# Sequence changes in a minibinder against a putative phage tail assembly chaperone

The target was a putative phage tail assembly chaperone from Enterobacterales.

Target sequence: MEKITTQPENTITLQVGDRELTFAPTVKAYNDLQNDFMPDNKIAPLKNYLRRIVIKEHRELLNELLEQPGMPASLASAVNNEFVPDVEIVVKK

Starting binder sequence: SRERRAKLKRNFQRFINVTVADARGAGLKTFDMNRLRVRIELHFVLNGWAGTPLADAFIARMYELFDALEAAGDTSVETVQAVMEELAKLLN

Structure prediction before any mutation:
């Protein structure tokens, strides 16, 4: 069973211009993005992922920023860079 | 930068290893190639490389090789893993 609760220490704060956005990513939201991303539906899953994990206080700011070209992909990659561990995984034979 | 590119390659190797391990753990003998293409495209989005010449060349080569596997009727986990390892060399 994956852990479904978001904890405060898992927050990621991004500087976007002179403004800040704070996200609390979860394994569930990350997996939902992986499952929702389709050949003919790519931008909407990115936006939905970000909306699921942004703190309530920044929802309006996020919605405003998501209308800028390329912002959904840029924000998602920035969150991913901090959320996903940078460790090597090797398949043992 | 060289560090950013090295991280992309390391992350793609991790993607290969996890993808193969998950398939074997689920008892799958073959991959759904349409789903795999999409997951690899998302990999480049999440690593911040989407739309770059490197990512575009990688995706184009991936389509060539994956299309050939489908045409040959060989989308076994082992064969697809070998092709993904070959694709990873484009990230060197």
């Amino acid at each position: 069973m994956e852990k479904i609760t978001t904890q405060p220490e898992n927050t990621i704060t991004l500087q976007v211009g002179d403004r800040e956005l704070t996200f609390a990513p979860t394994v569930k939201a990350y997996n939902d993005l992986q499952n929702d991303f389709m050949p003919d539906n790519k931008i909407a899953p990115l936006k939905n992922y970000l909306r699921r994990i942004v703190i309530k206080e920044h929802r309006e700011l996020l919605n405003e920023l998501l209308e800028q070209p390329g912002m959904p992909a840029s924000l998602a990659s920035a969150v991913n860079n901090e959320f996903v561990p940078d460790v090597e995984i090797v398949v043992k034979k | 930068s060289r560090e950013r590119r090295a991280k992309l390659k390391r992350n793609f190797q991790r993607f290969i290893n996890v993808t193969v391990a998950d398939a074997r753990g689920a008892g799958l003998k073959t991959f759904d190639m349409n789903r795999l293409r999409v997951r690899i495209e998302l990999h480049f989005v999440l690593n911040g490389w989407a739309g770059t010449p490197l990512a575009d060349a990688f995706i184009a080569r991936m389509y060539e090789l994956f299309d050939a596997l489908e045409a040959a009727g060989d989308t076994s986990v082992e064969t697809v893993q070998a092709v993904m390892e070959e694709l990873a060399k484009l990230l060197n």

All structures and effects on binding were predicted by computer, and none was measured.

## 1. Positions 38 and 59

The first mutant changed V to G at position 38 and I to L at position 59 of the binder, and predicted affinity rose. In helix 2, V38 had rested against target F37, M38 and P39, which the glycine only grazed. Binder N34 gained contact with target P39, and binder R35 with target N35, while binder N17 lost its packing against target V91.

Removing the side chain may have let the helix settle against the target's 37–39 loop. Position 59, in helix 3, made no lasting target contact, but its contribution could not be separated. This mutant became the working design.

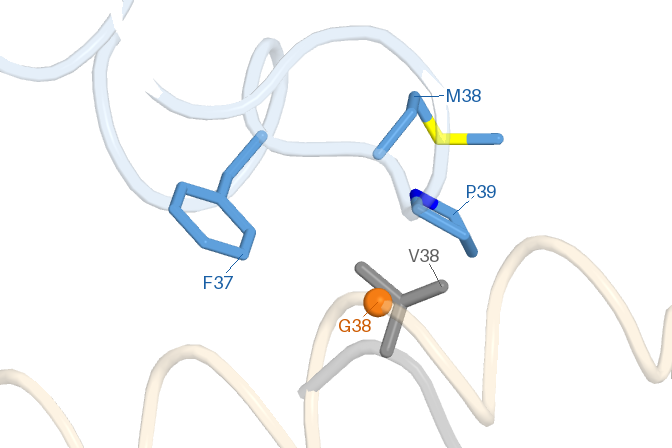
V to G at position 38, with the old residue in gray, the new one in orange, and target F37, M38 and P39 in blue. Here and below, any dashes link polar atoms that lie close in one sampled model; only those that persist from model to model count as bonds in the text.

## 2. Positions 43 and 84

Changing H to F at position 43 and M to L at position 84 was expected to enhance affinity. Neither site, in helices 2 and 4 respectively, consistently touched the target. Binder E41 shifted from target F37 to P39, and binder R35 lost some contact with target N35. These shifts did not clearly explain the gain, which may have come from packing within the binder. Both changes were carried forward.

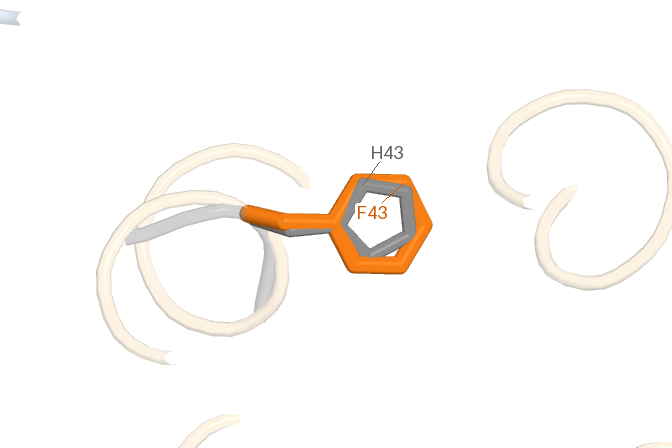
H to F at position 43, with no target residue close enough to draw.

## 3. Position 61

Predicted affinity was essentially unchanged by R to K at position 61. This helix 3 site kept its positive charge and had no persistent target contact with either side chain. The change was not kept.

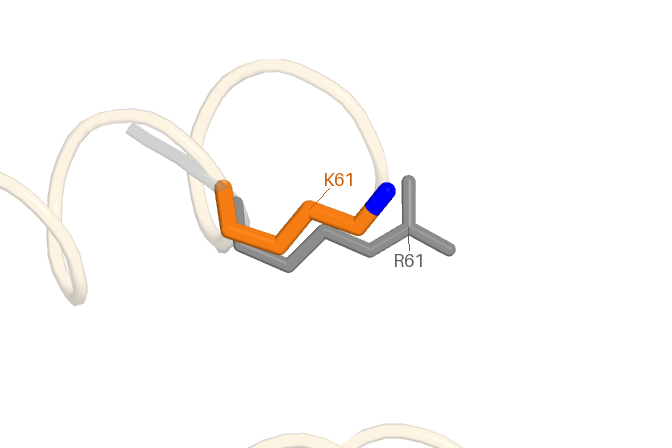
R to K at position 61, with no target residue near enough to show.

## 4. Position 42

With L to I at position 42, predicted affinity fell sharply. The helix 2 leucine had nestled against target L33, Q34 and F37. Isoleucine kept L33 and F37 but lost Q34, and binder R14 lost contact with target I89. Because the two side chains are equal in size, the result pointed to shape: branching next to the backbone probably fitted this site poorly. The working design retained L42.

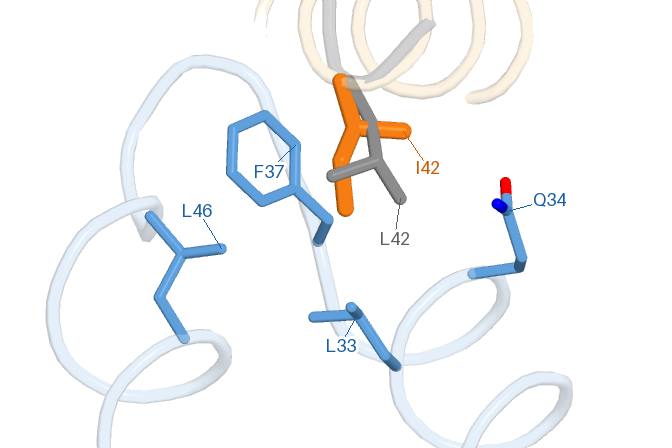
L to I at position 42, beside target L33, Q34, F37 and L46.

## 5. Positions 35 and 46

This mutant combined R to F at position 35 with L to S at position 46, and was expected to reduce affinity greatly. In helix 2, binder R35 had hydrogen-bonded to the backbone of target N35, while binder L46 had lain against target Y30, L33, A76 and N80. The mutant could not be placed reliably on the target, so its contacts were unknown. Either change could have been responsible, and both were dropped.

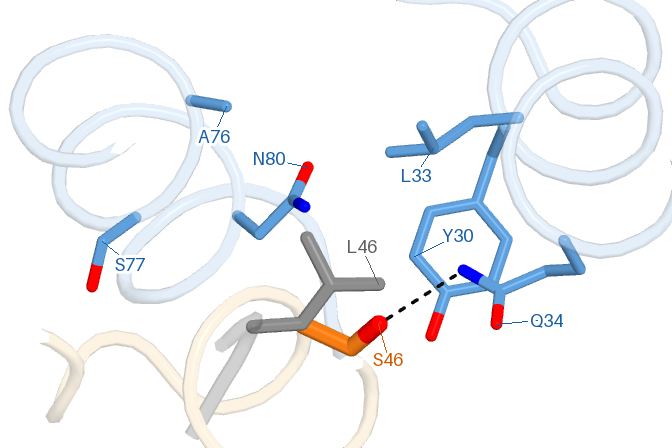
L to S at position 46, with target Y30, L33, Q34, A76, S77 and N80.

## 6. Positions 35 and 46

Pairing R to A at position 35 with L to F at position 46 produced a large fall in predicted affinity. No dependable model of the complex emerged. Alanine cannot make arginine's side-chain hydrogen bond, and phenylalanine may have been too bulky for the leucine's site, but the two effects were not separable. Neither change was adopted.

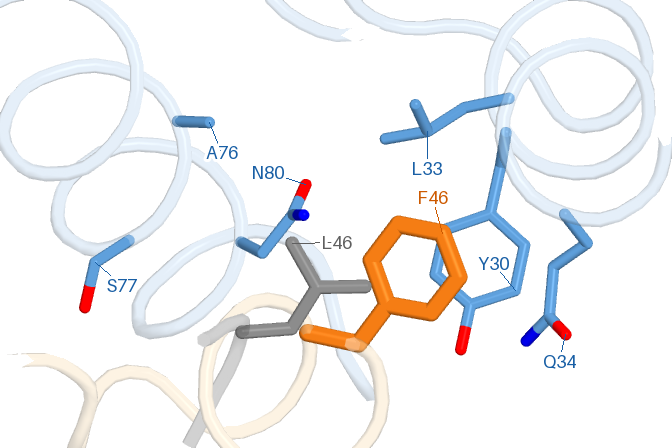
L to F at position 46, with target Y30, L33, Q34, A76, S77 and N80.

## 7. Position 35

On its own, R to F at position 35 was expected to reduce affinity. The ring leaned on target N35 but could not replace the hydrogen bond to its backbone. Binder R39 moved its hydrogen bond from target N35 to Q34, and binder R14 gained one to the backbone of target P85. These apparently did not compensate, suggesting that target N35 was better served by polar partners. The binder kept R35.

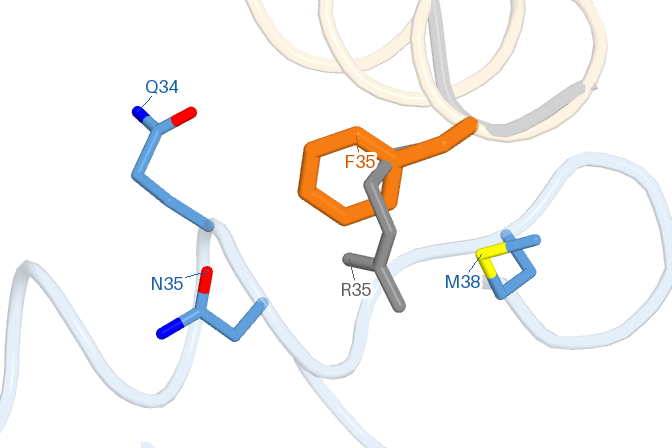
R to F at position 35, near target Q34, N35 and M38.

## 8. Positions 41 and 46

When E to A at position 41 accompanied L to F at position 46, predicted affinity fell steeply. In helix 2, E41 had touched target P39 and formed a salt bridge with target K42, whereas alanine met only target F37. Binder F46 kept the leucine's packing partners and its backbone hydrogen bond to target S77, but lost the one to target N80. An ill-fitting ring, reduced coverage at position 41, or both could have explained the loss. The mutant was set aside.

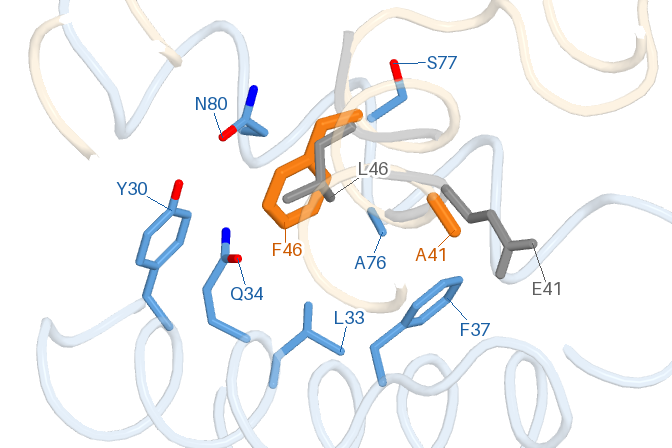
L to F at position 46 and E to A at position 41, with target Y30, L33, Q34, F37, A76, S77 and N80.

## 9. Position 46

The single change of L to S at position 46 was expected to reduce affinity severely. Serine hydrogen-bonded to target N80 but gave up the leucine's packing against target Y30, L33, A76 and N80. A small polar group probably left this largely hydrophobic patch unfilled. The change was thus sufficient for a loss like that of mutant 5, and it was discarded.

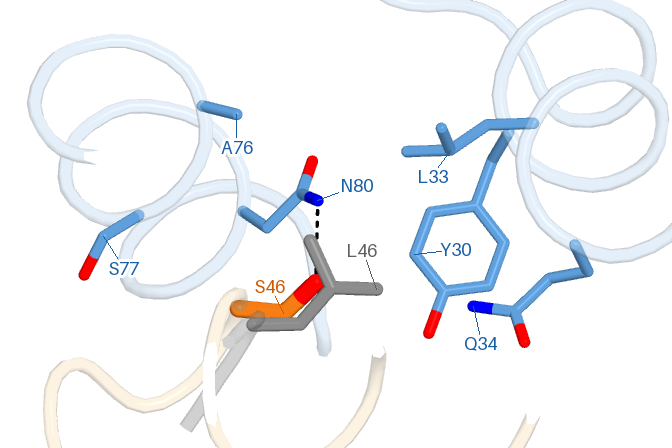
L to S at position 46, among target Y30, L33, Q34, A76, S77 and N80.

## 10. Position 45

Changing V to I at position 45 left predicted affinity about level. Both side chains reached from helix 2 to target L46 and A73, and isoleucine also touched target F37. The site appeared to accept a slightly larger hydrophobic group without benefiting from it. Valine stayed in the working design.

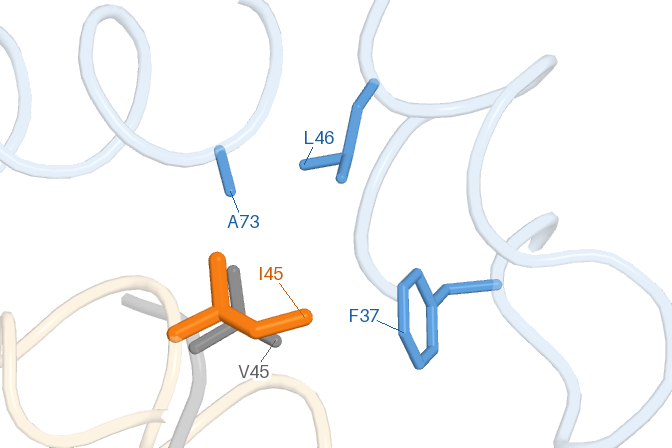
V to I at position 45, beside target F37, L46 and A73.

## 11. Position 42

For L to E at position 42, predicted affinity fell far below that of the working design. The modelled placement was too uncertain to assign new contacts. Leucine had covered target L33, Q34 and F37, so the likely cost was that of burying a charge against a mostly nonpolar surface. The change was rejected.

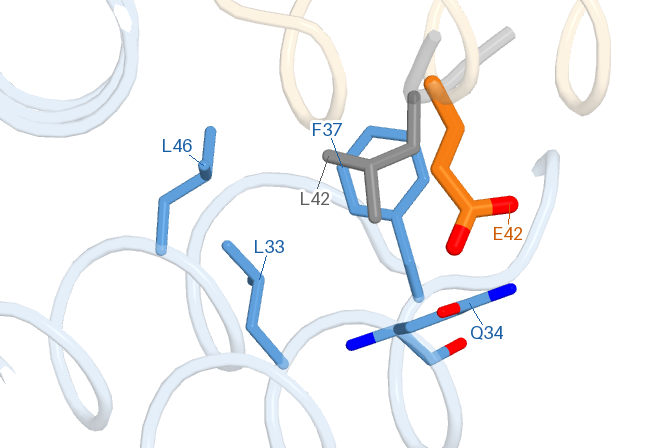
L to E at position 42, with target L33, Q34, F37 and L46.

## 12. Position 41

After a change of E to I at position 41, predicted affinity rose. Isoleucine gave up the salt bridge to target K42 and instead packed against that residue and target F37, while still touching target P39. Binder N34 gained contact with target M38, and binder R14 lost its packing on target I89. Nonpolar contact with the two rings and the lysine's hydrocarbon stem seemed to be worth more than the charge pair, which may have been weakened by exposure to water. This mutant became the working design.

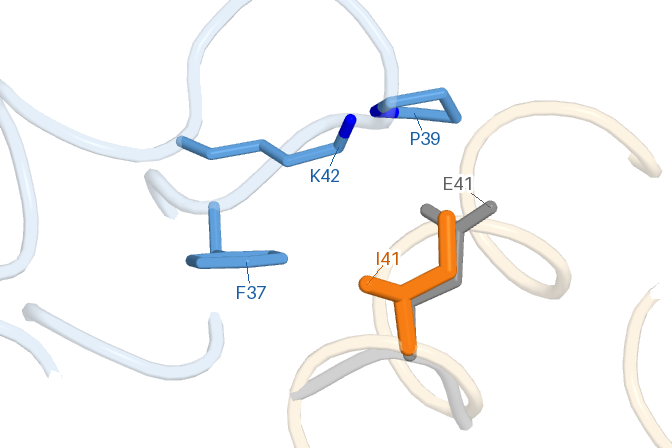
E to I at position 41, beside target F37, P39 and K42.

## 13. Position 38

The mutant with G to I at position 38 was expected to have much lower affinity. Glycine had only brushed target F37, M38 and P39, and with isoleucine no reliable binding arrangement was found. A bulky side chain plausibly held the helix away from this loop, consistent with the gain when valine was removed in mutant 1. Glycine was retained.

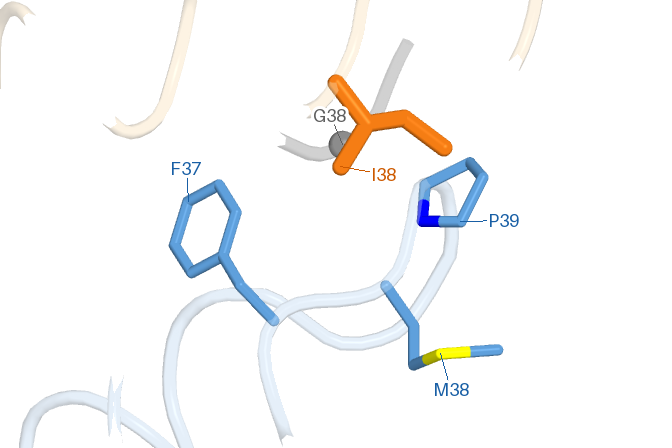
G to I at position 38, facing target F37, M38 and P39.

## 14. Position 39

A change of R to Y at position 39 caused predicted affinity to fall heavily. The helix 2 arginine had hydrogen-bonded to target N35, and the tyrosine's contacts could not be established with confidence. A rigid aromatic side chain may have been unable to mimic the long, flexible donor. The working design kept R39.

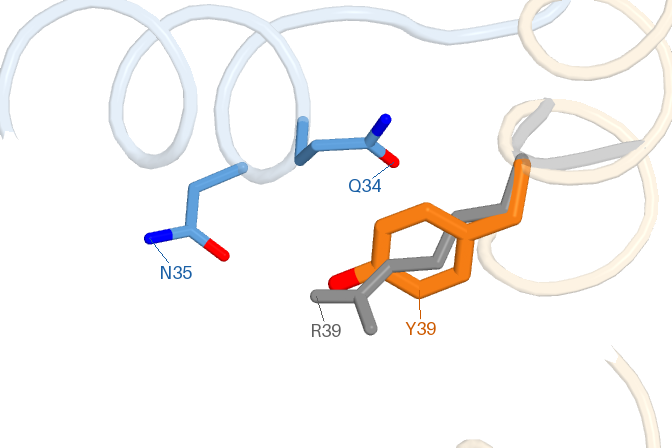
R to Y at position 39, with the mutant laid onto the earlier design's pose near target Q34 and N35.

## 15. Position 42

Changing L to P at position 42 was expected to reduce affinity drastically. The complex could no longer be modelled with any certainty. Proline removed the side chain that had fitted against target L33, Q34 and F37 and, lacking a backbone amide hydrogen, probably also distorted helix 2. It was not carried forward.

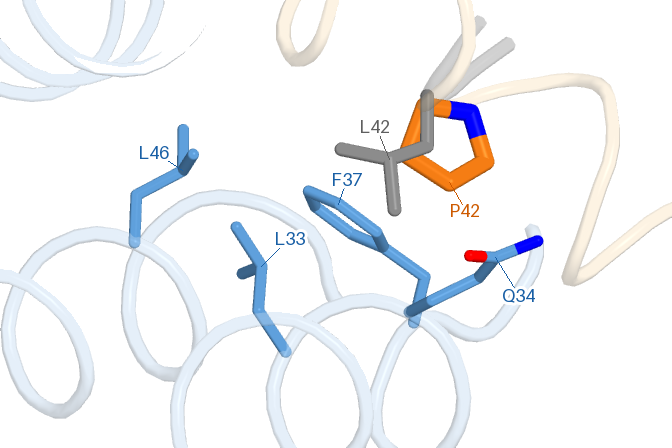
L to P at position 42, with target L33, Q34, F37 and L46.

## 16. Position 72

With A to R at position 72, predicted affinity held roughly steady. Neither residue at this helix 3 site engaged the target consistently, which probably explained why the added size and charge mattered little. Alanine remained in place.

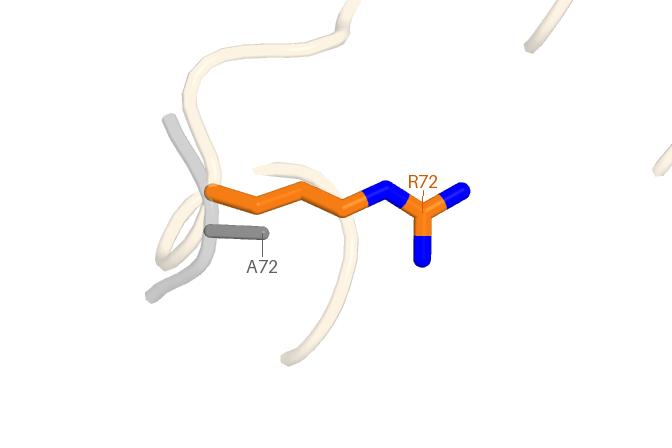
A to R at position 72, with no target residue within drawing range.

## 17. Position 45

The change of V to S at position 45 brought a steep fall in predicted affinity. Valine had sat against target L46 and A73, whereas serine made only glancing contact with target A73 and S77. Binder R35 gained a hydrogen bond to target N35, but this apparently could not offset the lost hydrophobic packing. The change was dropped.

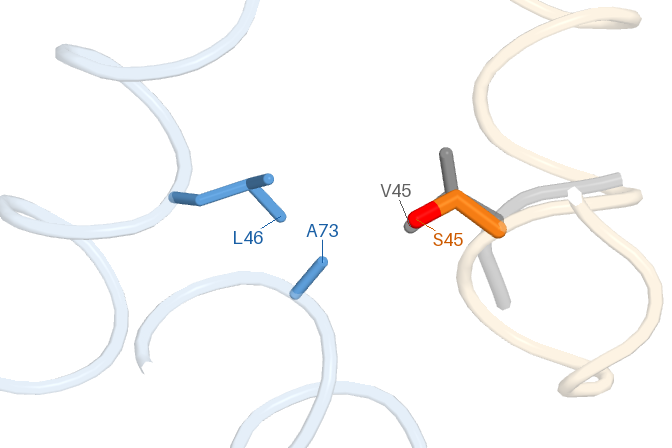
V to S at position 45, beside target L46 and A73.

## 18. Positions 14 and 45

Together, R to Y at position 14 and V to R at position 45 were expected to reduce affinity greatly. In helix 1, position 14 merely exchanged a faint contact with target V87 and E88 for one with target I89. Binder R45 left target L46 and A73 for target F37 and K42, bringing two positive charges close together. Binder L46 also lost target Y30, and binder G48 lost its backbone hydrogen bond to target S77. R45 was the likelier cause, although it was not tested alone. Neither change was kept.

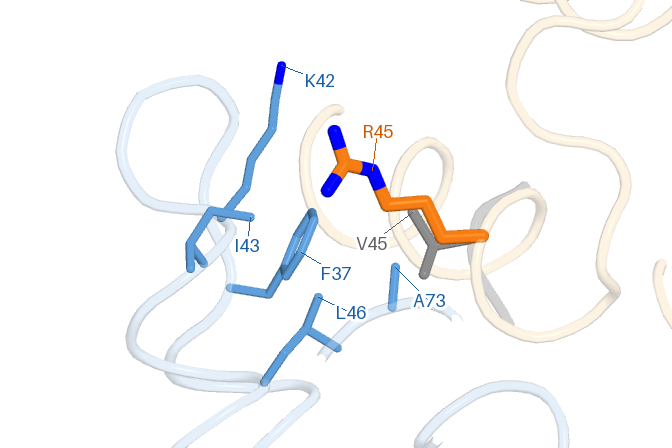
V to R at position 45, with target F37, K42, I43, L46 and A73.

## 19. Positions 41 and 88

When I to E at position 41 was combined with A to L at position 88, predicted affinity fell. Glutamate restored the salt bridge with target K42 but lost target F37, and binder N34 no longer reached target M38. Position 88, in helix 4, had no stable target contact in either form. The result mirrored mutant 12, though an effect of L88 could not be excluded. The working design was left unchanged.

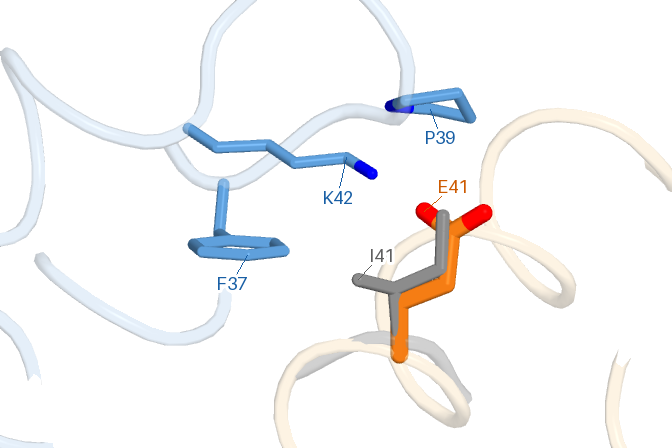
I to E at position 41, beside target F37, P39 and K42.

## Final design and target preferences

The best design overall was mutant 12, whose predicted affinity was far above that of the starting binder. It carried G38, I41, F43, L59 and L84, and its interface was modelled with confidence.

Final binder sequence: SRERRAKLKRNFQRFINVTVADARGAGLKTFDMNRLRGRIILFFVLNGWAGTPLADAFLARMYELFDALEAAGDTSVETVQAVLEELAKLLN

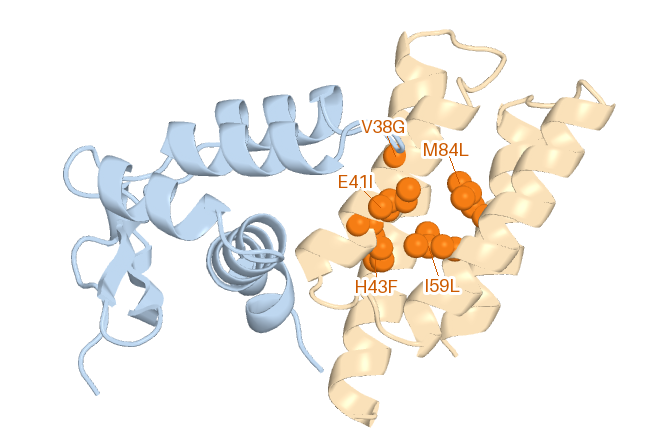
The whole final complex, with the target in pale blue, the binder in pale orange, and side chains that differ from the start as orange spheres.

The predictions favored an interface carried by binder helix 2, with aliphatic side chains of particular shapes at its center. Leucine at position 42 suited target L33, Q34 and F37, and leucine at position 46 suited target Y30, L33, A76 and N80. Position 45 took valine or isoleucine against target L46 and A73. At position 41, isoleucine packing against target F37, P39 and K42 was preferred to a salt bridge.

Around this center, the models favored glycine at position 38, opposite the target's 37–39 loop, and arginines at positions 35 and 39 as hydrogen-bond donors to target N35. Binder F43, L59 and L84 made no sustained target contact, and their individual value remained unresolved.

The predictions argued against polar or charged residues at binder positions 42, 45 and 46, isoleucine or proline at 42, bulk at 38, and aromatic replacements for the arginines at 35 and 39. Phenylalanine at 46 was also suspect, although it was only tested alongside other changes.